Scientist: Which surface does this nanobody cover on the Ig-like domain of human protein turtle homolog B?

Colleague: A patch of strands and adjoining loops. Computation supplies every structure and binding verdict here, so none is an experimental measurement.

Scientist: The target is PTFTETPPQYIEAKEGGSITMTCTAFGNPKPIVTWLKEGTLLGASGKYQVSDGSLTVTSVSREDRGAYTCRAYSIQGEAVHTTHLLVQ

The starting nanobody is QVQLQESGGGLVQAGGSLRLSCAASGSTSGIAIMGWYRQAPGKEREQVAGITSGGGTNYADSVKGRFTISRDNDTVYLQMNSLKPEDTAVYYCAAGKRLSPGSTEYESYWGQGTQVTVSS

Structure prediction before any mutation:
Amino acid sequence: PTFTETPPQYIEAKEGGSITMTCTAFGNPKPIVTWLKEGTLLGASGKYQVSDGSLTVTSVSREDRGAYTCRAYSIQGEAVHTTHLLVQ
Amino acid sequence: QVQLQESGGGLVQAGGSLRLSCAASGSTSGIAIMGWYRQAPGKEREQVAGITSGGGTNYADSVKGRFTISRDNDTVYLQMNSLKPEDTAVYYCAAGKRLSPGSTEYESYWGQGTQVTVSS
Repeated sequence: PTFTETPPQYIEAKEGGSITMTCTAFGNPKPIVTWLKEGTLLGASGKYQVSDGSLTVTSVSREDRGAYTCRAYSIQGEAVHTTHLLVQ
Repeated sequence: QVQLQESGGGLVQAGGSLRLSCAASGSTSGIAIMGWYRQAPGKEREQVAGITSGGGTNYADSVKGRFTISRDNDTVYLQMNSLKPEDTAVYYCAAGKRLSPGSTEYESYWGQGTQVTVSS
């Protein structure tokens, strides 16, 4: 698969706000897209909203800064992209 | 060198449940993803669900909330609940194995398929 949309290398969010990072993957069949923070798989929770290649981080704090990676999977391969979240 | 064996298909009444199993054997080290695909008569094969080695899952919109994919070592399961006649198809297990350690390219392996028939 390939990414047709990815976040910038660096993205900024204000403390207390929310930020959405989007990876759009192309492939047939539709690729699986997952998100990791610093290598740890992220799941849907009150902190993270994961839907259709988008990751929303809510109530951003300084602990949320760091590297976020999206991975697109198919039985033919994978694609990855890493974005760094900066907190102001 | 990866063999996939499906089981658990059959005939079921609408609203019923089935659980499909797929056991991978052979040179299974390096499998990065396993999943289920289906093909109804006269239609193109479509992905139903997938599960990565890291535990990430995804589902086709038509099965979300009804089907659950899970994995136990080299065996992948598909729990199918609230079955509908439109779920009738041959279901195939598939796996993507890394061509080499660290590779992002996979070699694809397919099972022979198992029939699922949902009667109204």

Numbering each chain sequentially, where do they meet?

Colleague: The target's Ile75 loop nestles among the binder's Ile33, Tyr37, Ala94 and Trp110. CDR2 faces the target's Ile32 and Tyr73, while CDR3 runs alongside its Gln76 to Glu78.

Scientist: Take binder mutations I33S, G96I and S108Q. Ile33 in CDR1 contacts the target's Tyr73, Ser74 and Ile75. In CDR3, Gly96 grazes Ile75 and Ser108 hydrogen-bonds to its backbone. Good idea or bad?

Colleague: Bad; predicted binding drops, and no reliable pose emerges. All three alter Ile75's surroundings, so none can be singled out.

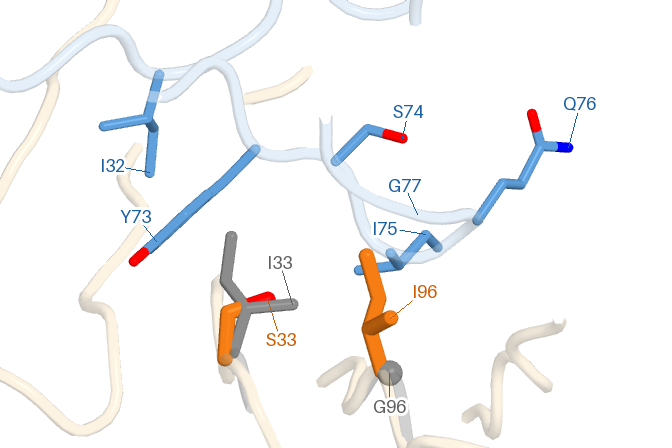
I33S and G96I near the target's Tyr73 to Gly77, with old side chains gray, new ones orange and target residues blue. These views use one predicted model apiece and draw its polar contacts as dashes; the description keeps to bonds found in a majority of the models.

Scientist: Ile51 in CDR2 only brushes the target's Ile32. Is I51L an upgrade?

Colleague: No, a predicted sideways move. Leucine, similarly greasy, stays just as peripheral.

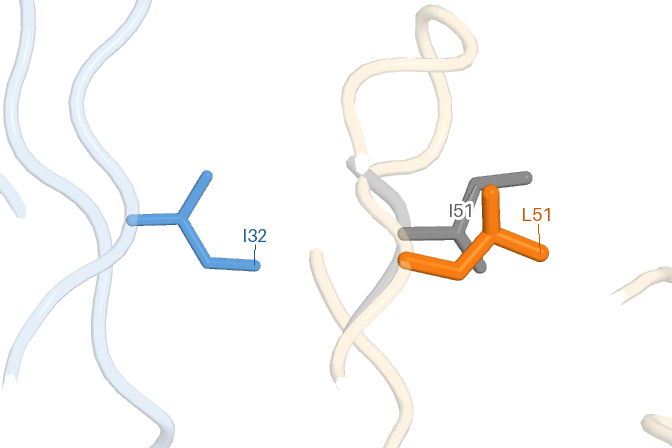
I51L beside the target's Ile32.

Scientist: Asn58 in CDR2 rests against the target's Ile32. Is N58F tolerated?

Colleague: Yes, and predicted affinity improves greatly, making this mutant the current lead. Phenylalanine contacts both Ile32 and Tyr73, and the binder's Tyr37 and Gln47 gain hydrogen bonds to the target's backbone. A ring probably suits that hydrophobic pair better than a small amide.

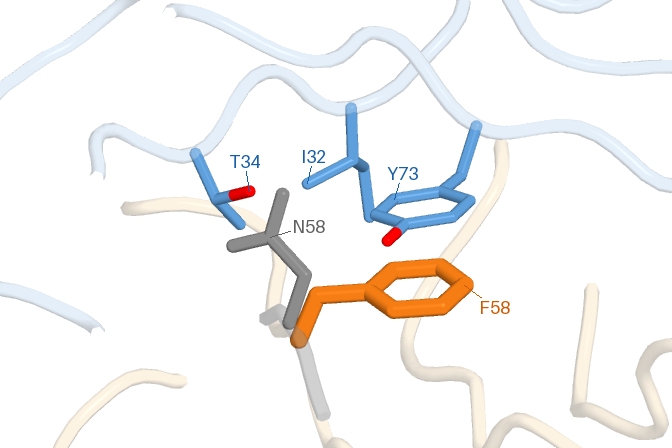
N58F with the target's Ile32, Thr34 and Tyr73.

Scientist: Tyr106 in CDR3 lies along the target's Ile75 to Glu78, pairing backbones with Gln76 and hydrogen-bonding to Glu78. Is binding gained or reduced with Y106T?

Colleague: Reduced, in the prediction. Threonine makes only a hydrogen bond to Ile75's backbone, and seems too short to cover that stretch.

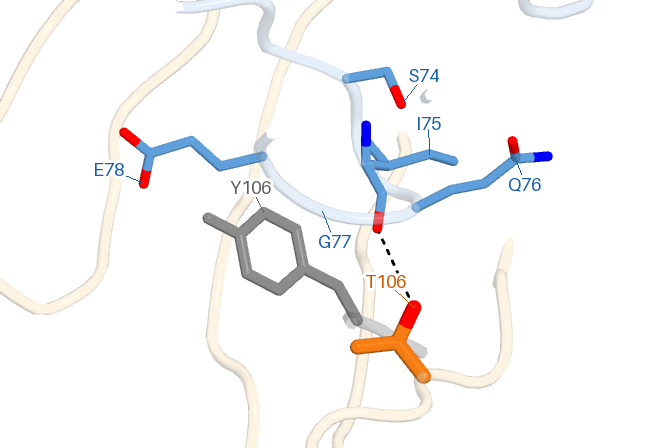
Y106T along the target's Ser74 to Glu78.

Scientist: Ala94, at the base of CDR3, touches the target's Ile75. Is A94F a good idea?

Colleague: No, computed binding falls. Phenylalanine still touches Ile75, but the binder's Ile33 loses both Ile75 and Tyr73, suggesting that the bulk displaces neighboring packing.

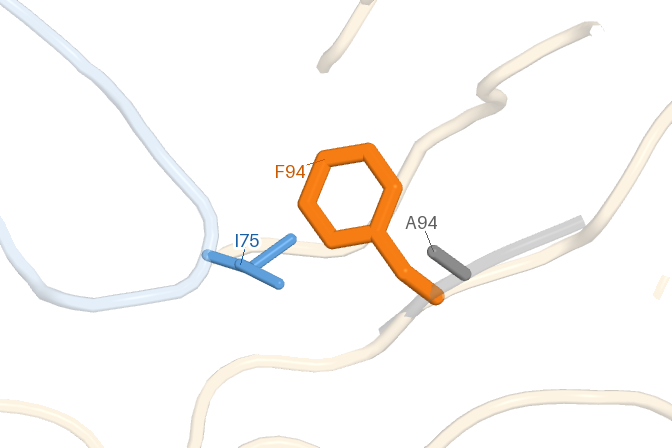
A94F against the target's Ile75.

Scientist: Thr57 in CDR2 skims the target's Leu41. Does T57E improve on the current lead?

Colleague: No, they're predicted to be about level. Glutamate finds no lasting partner and presumably faces solvent.

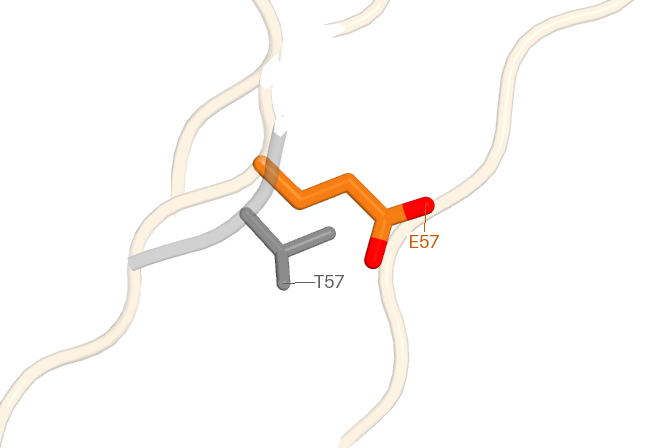
T57E, with no target residue close enough to draw.

Scientist: Can G96E, at the binder glycine grazing the target's Ile75, be made without losing affinity?

Colleague: No, predicted affinity plunges, with no dependable pose. A charge may sit badly beside hydrophobic Ile75, or CDR3 may need glycine's compactness and flexibility.

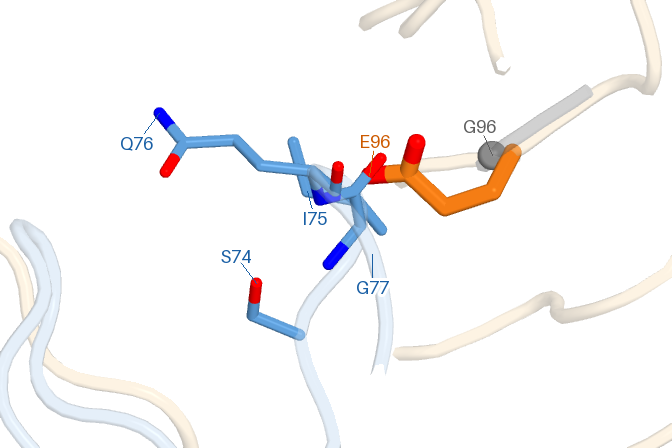
G96E near the target's Ser74 to Gly77.

Scientist: Consider G56T, F58N and L99P. Gly56 in CDR2 and Leu99 in CDR3 have no stable contacts, while Phe58 spans the target's Ile32 and Tyr73. Gained or reduced?

Colleague: Modelled binding is reduced. Thr56 reaches the target's Ile32 and Thr34, and Pro99 stays clear. Asn58 bonds to the target's Lys30 backbone but loses Tyr73. Undoing the earlier gain at 58 is the likeliest cause.

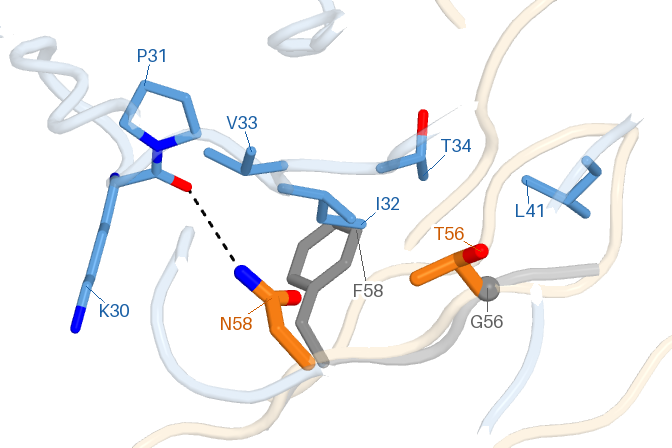
F58N and G56T near the target's Lys30 to Thr34 and Leu41.

Scientist: What about A94W, G96L and E107L in CDR3? Ala94 contacts the target's Ile75, and Gly96 and Glu107 lightly touch it. Good idea or bad?

Colleague: Bad; predicted binding falls steeply, and no convincing pose remains. Crowding around Ile75 is plausible, since larger residues at 94 and 96 each hurt alone.

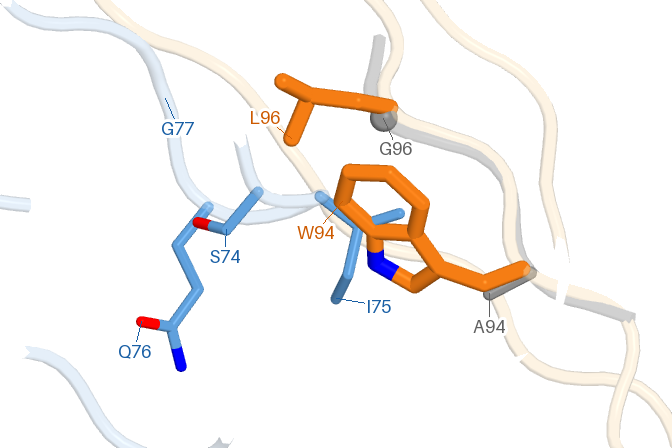
A94W and G96L near the target's Ser74 to Gly77.

Scientist: Thr104 in CDR3 leans on the target's Glu78 and pairs backbones with it. Is T104S an upgrade?

Colleague: It's a sideways move in the model. Serine keeps the backbone bond but loses the packing, and the binder's Tyr106 loses its Glu78 hydrogen bond. Neither loss appears costly here.

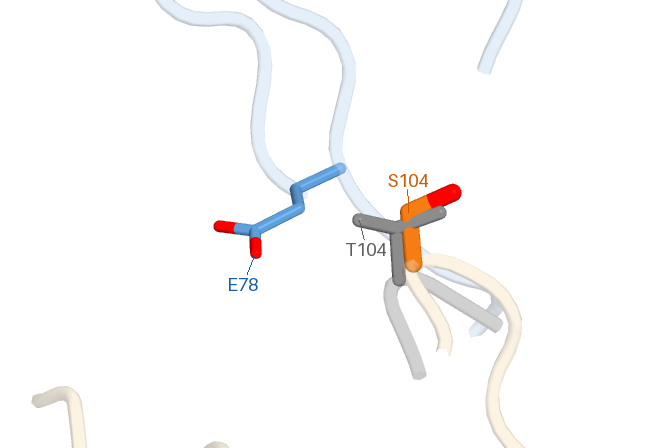
T104S beside the target's Glu78.

Scientist: In CDR3, Ala95 brushes the target's Ile75, Glu105 skims Gln76 and Gly77, and Ser108 rests on Ile75. Are A95Y, E105T and S108P tolerated together?

Colleague: Yes, with predicted affinity about unchanged. Each keeps similar contacts. The binder's Arg98 loses its salt bridge to the target's Glu78, so that pairing looks dispensable.

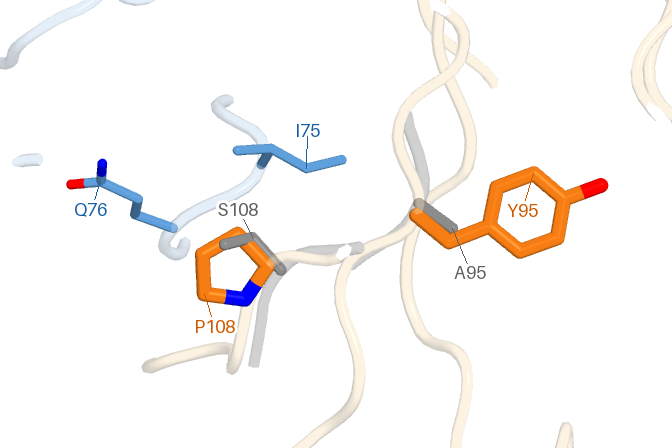
S108P and A95Y near the target's Ile75 and Gln76.

Scientist: Take Y59H, G96N and R98I. Tyr59 in CDR2 grazes the target's Ile32, Gly96 borders Ile75, and Arg98 makes that salt bridge. Is binding gained or reduced?

Colleague: Sharply reduced, as computed, with no trustworthy pose. Given G96E, I suspect the glycine replacement, though it isn't isolated here.

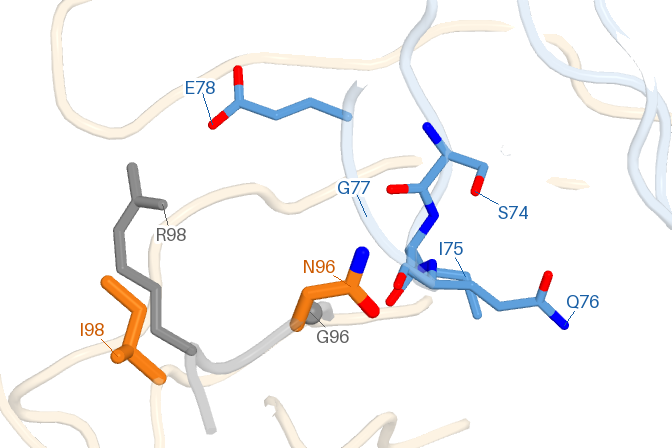
R98I and G96N near the target's Ser74 to Glu78.

Scientist: And G56S, Y59F and T104N? Gly56 has no regular partner, Tyr59 brushes the target's Ile32, and Thr104 pairs with Glu78. Good idea or bad?

Colleague: Good; predicted affinity rises, and this mutant becomes the current lead, retaining Phe58. Ser56 just reaches the target's Tyr73, Phe59 still brushes Ile32, and Asn104 keeps the backbone bond, while Arg98's salt bridge goes. These contacts don't explain the gain or assign it to one mutation.

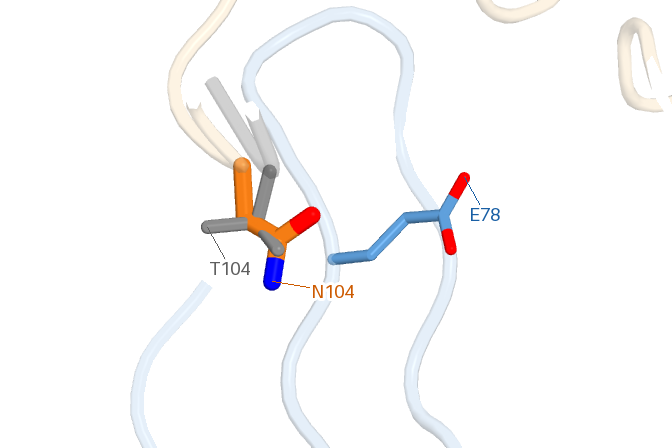
T104N beside the target's Glu78.

Scientist: Thr52 in CDR2 contacts the target's Tyr73, Phe58 spans Ile32 and Tyr73, and Tyr106 covers Ile75 to Glu78. Are T52I, F58M and Y106N an upgrade?

Colleague: No, a large predicted downgrade. The binder's Ile52 and Met58 keep those partners, but Asn106 misses Glu78. Losing two aromatic rings may weaken the packing, though the blame can't be divided.

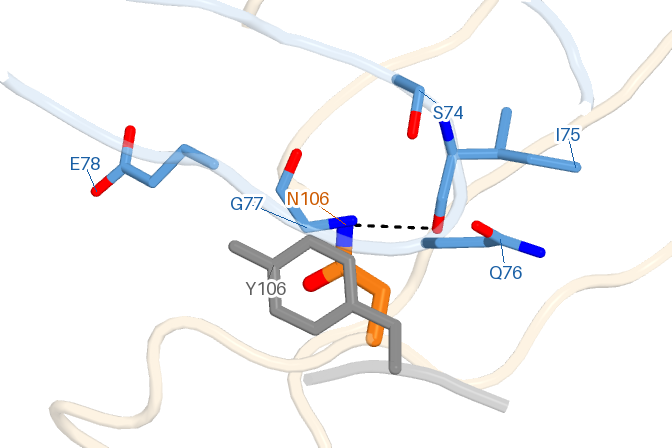
Y106N along the target's Ser74 to Glu78.

Scientist: Is Y106W tolerated at the binder tyrosine covering that Ile75 to Glu78 stretch?

Colleague: No, much of the predicted affinity is lost. Tryptophan covers the same residues, but its hydrogen bond to Glu78 is missing, as is Asn104's backbone bond there. The larger ring may push CDR3 out of alignment.

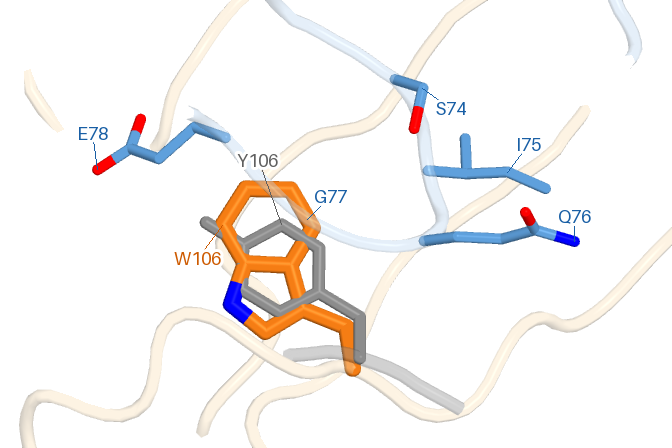
Y106W along the target's Ser74 to Glu78.

Scientist: Consider A32Q, G96N and Y106F. The binder's Ala32 in CDR1 has no steady contact, Gly96 borders the target's Ile75, and Tyr106 lies along the adjoining stretch. Gained or reduced?

Colleague: Greatly reduced, by prediction. Gln32 stays clear and Asn96 bonds to Ile75's backbone, but Phe106 disengages and the binder's Ile33 loses its original partners. The interface seems to shift, so I can't blame the missing hydroxyl alone.

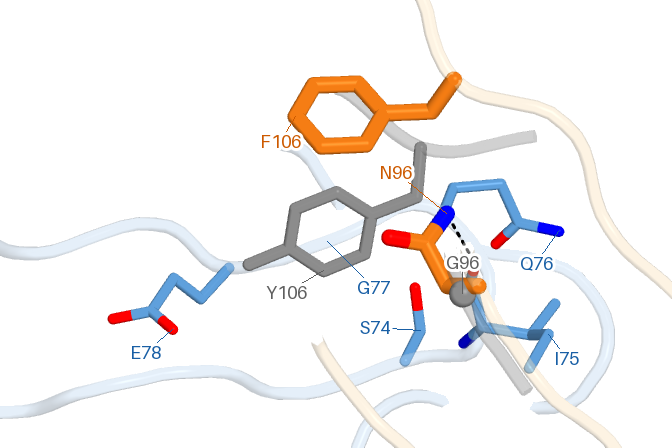
Y106F and G96N near the target's Ser74 to Glu78.

Scientist: In CDR2, Thr52 touches the target's Tyr73, Phe58 spans Ile32 and Tyr73, and Phe59 brushes Ile32. Are T52D, F58M and F59L a good idea?

Colleague: No, predicted binding drops heavily, leaving the pose uncertain. Adding charge while removing rings may spoil the fit to this hydrophobic patch.

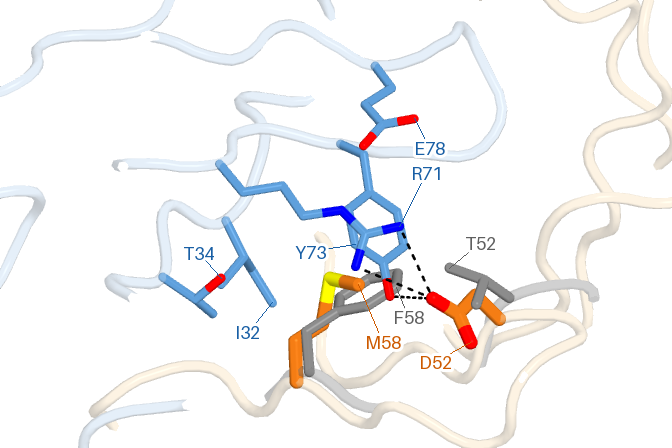
F58M and T52D near the target's Ile32, Thr34, Arg71, Tyr73 and Glu78.

Scientist: Do T52I, F59L and E107Y beat the current lead? Thr52 meets the target's Tyr73, while Phe59 and Glu107 skim Ile32 and Ile75 respectively.

Colleague: No, they're a big predicted downgrade, without a credible pose. Every mutant replacing Thr52 fares badly, but each carries other mutations, so the cause stays open.

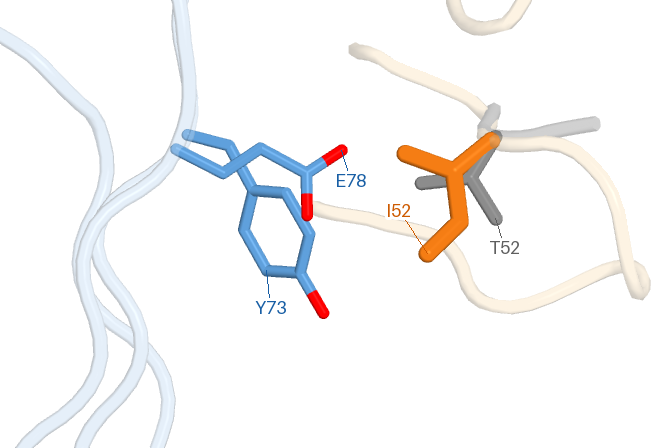
T52I near the target's Tyr73 and Glu78.

Scientist: Which design comes out best overall?

Colleague: The one with G56S, N58F, Y59F and T104N. It's predicted to bind far better than the start, with moderate confidence in the interface.

Its sequence is QVQLQESGGGLVQAGGSLRLSCAASGSTSGIAIMGWYRQAPGKEREQVAGITSGGSTFFADSVKGRFTISRDNDTVYLQMNSLKPEDTAVYYCAAGKRLSPGSNEYESYWGQGTQVTVSS

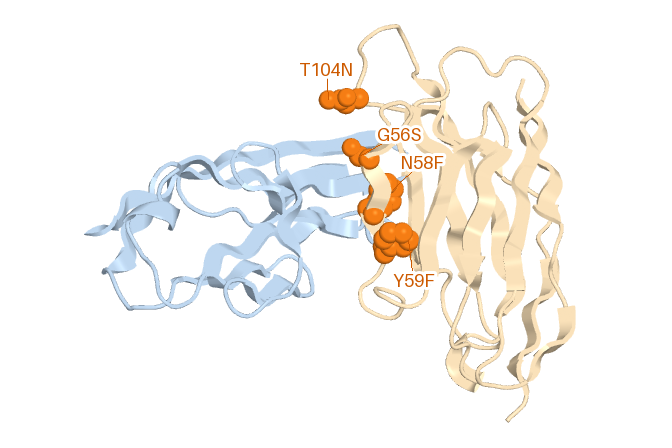
The final complex, with the target pale blue, the binder pale orange and side chains that differ from the start as orange spheres.

Scientist: So what does this target want?

Colleague: The predictions favor phenylalanine at binder position 58, across the target's Ile32 and Tyr73, and tyrosine at 106, along Ile75 to Glu78, with backbone pairing from 104 and 106. Around Ile75, they favor keeping the binder's hydrophobic Ile33, Tyr37 and Trp110, with small Ala94 and Gly96. Keeping Thr52 is prudent, while positions 51 and 57 and the Arg98 salt bridge look more forgiving. They argue against bulk at 94, any replacement of Gly96, and swapping Tyr106, even for another aromatic.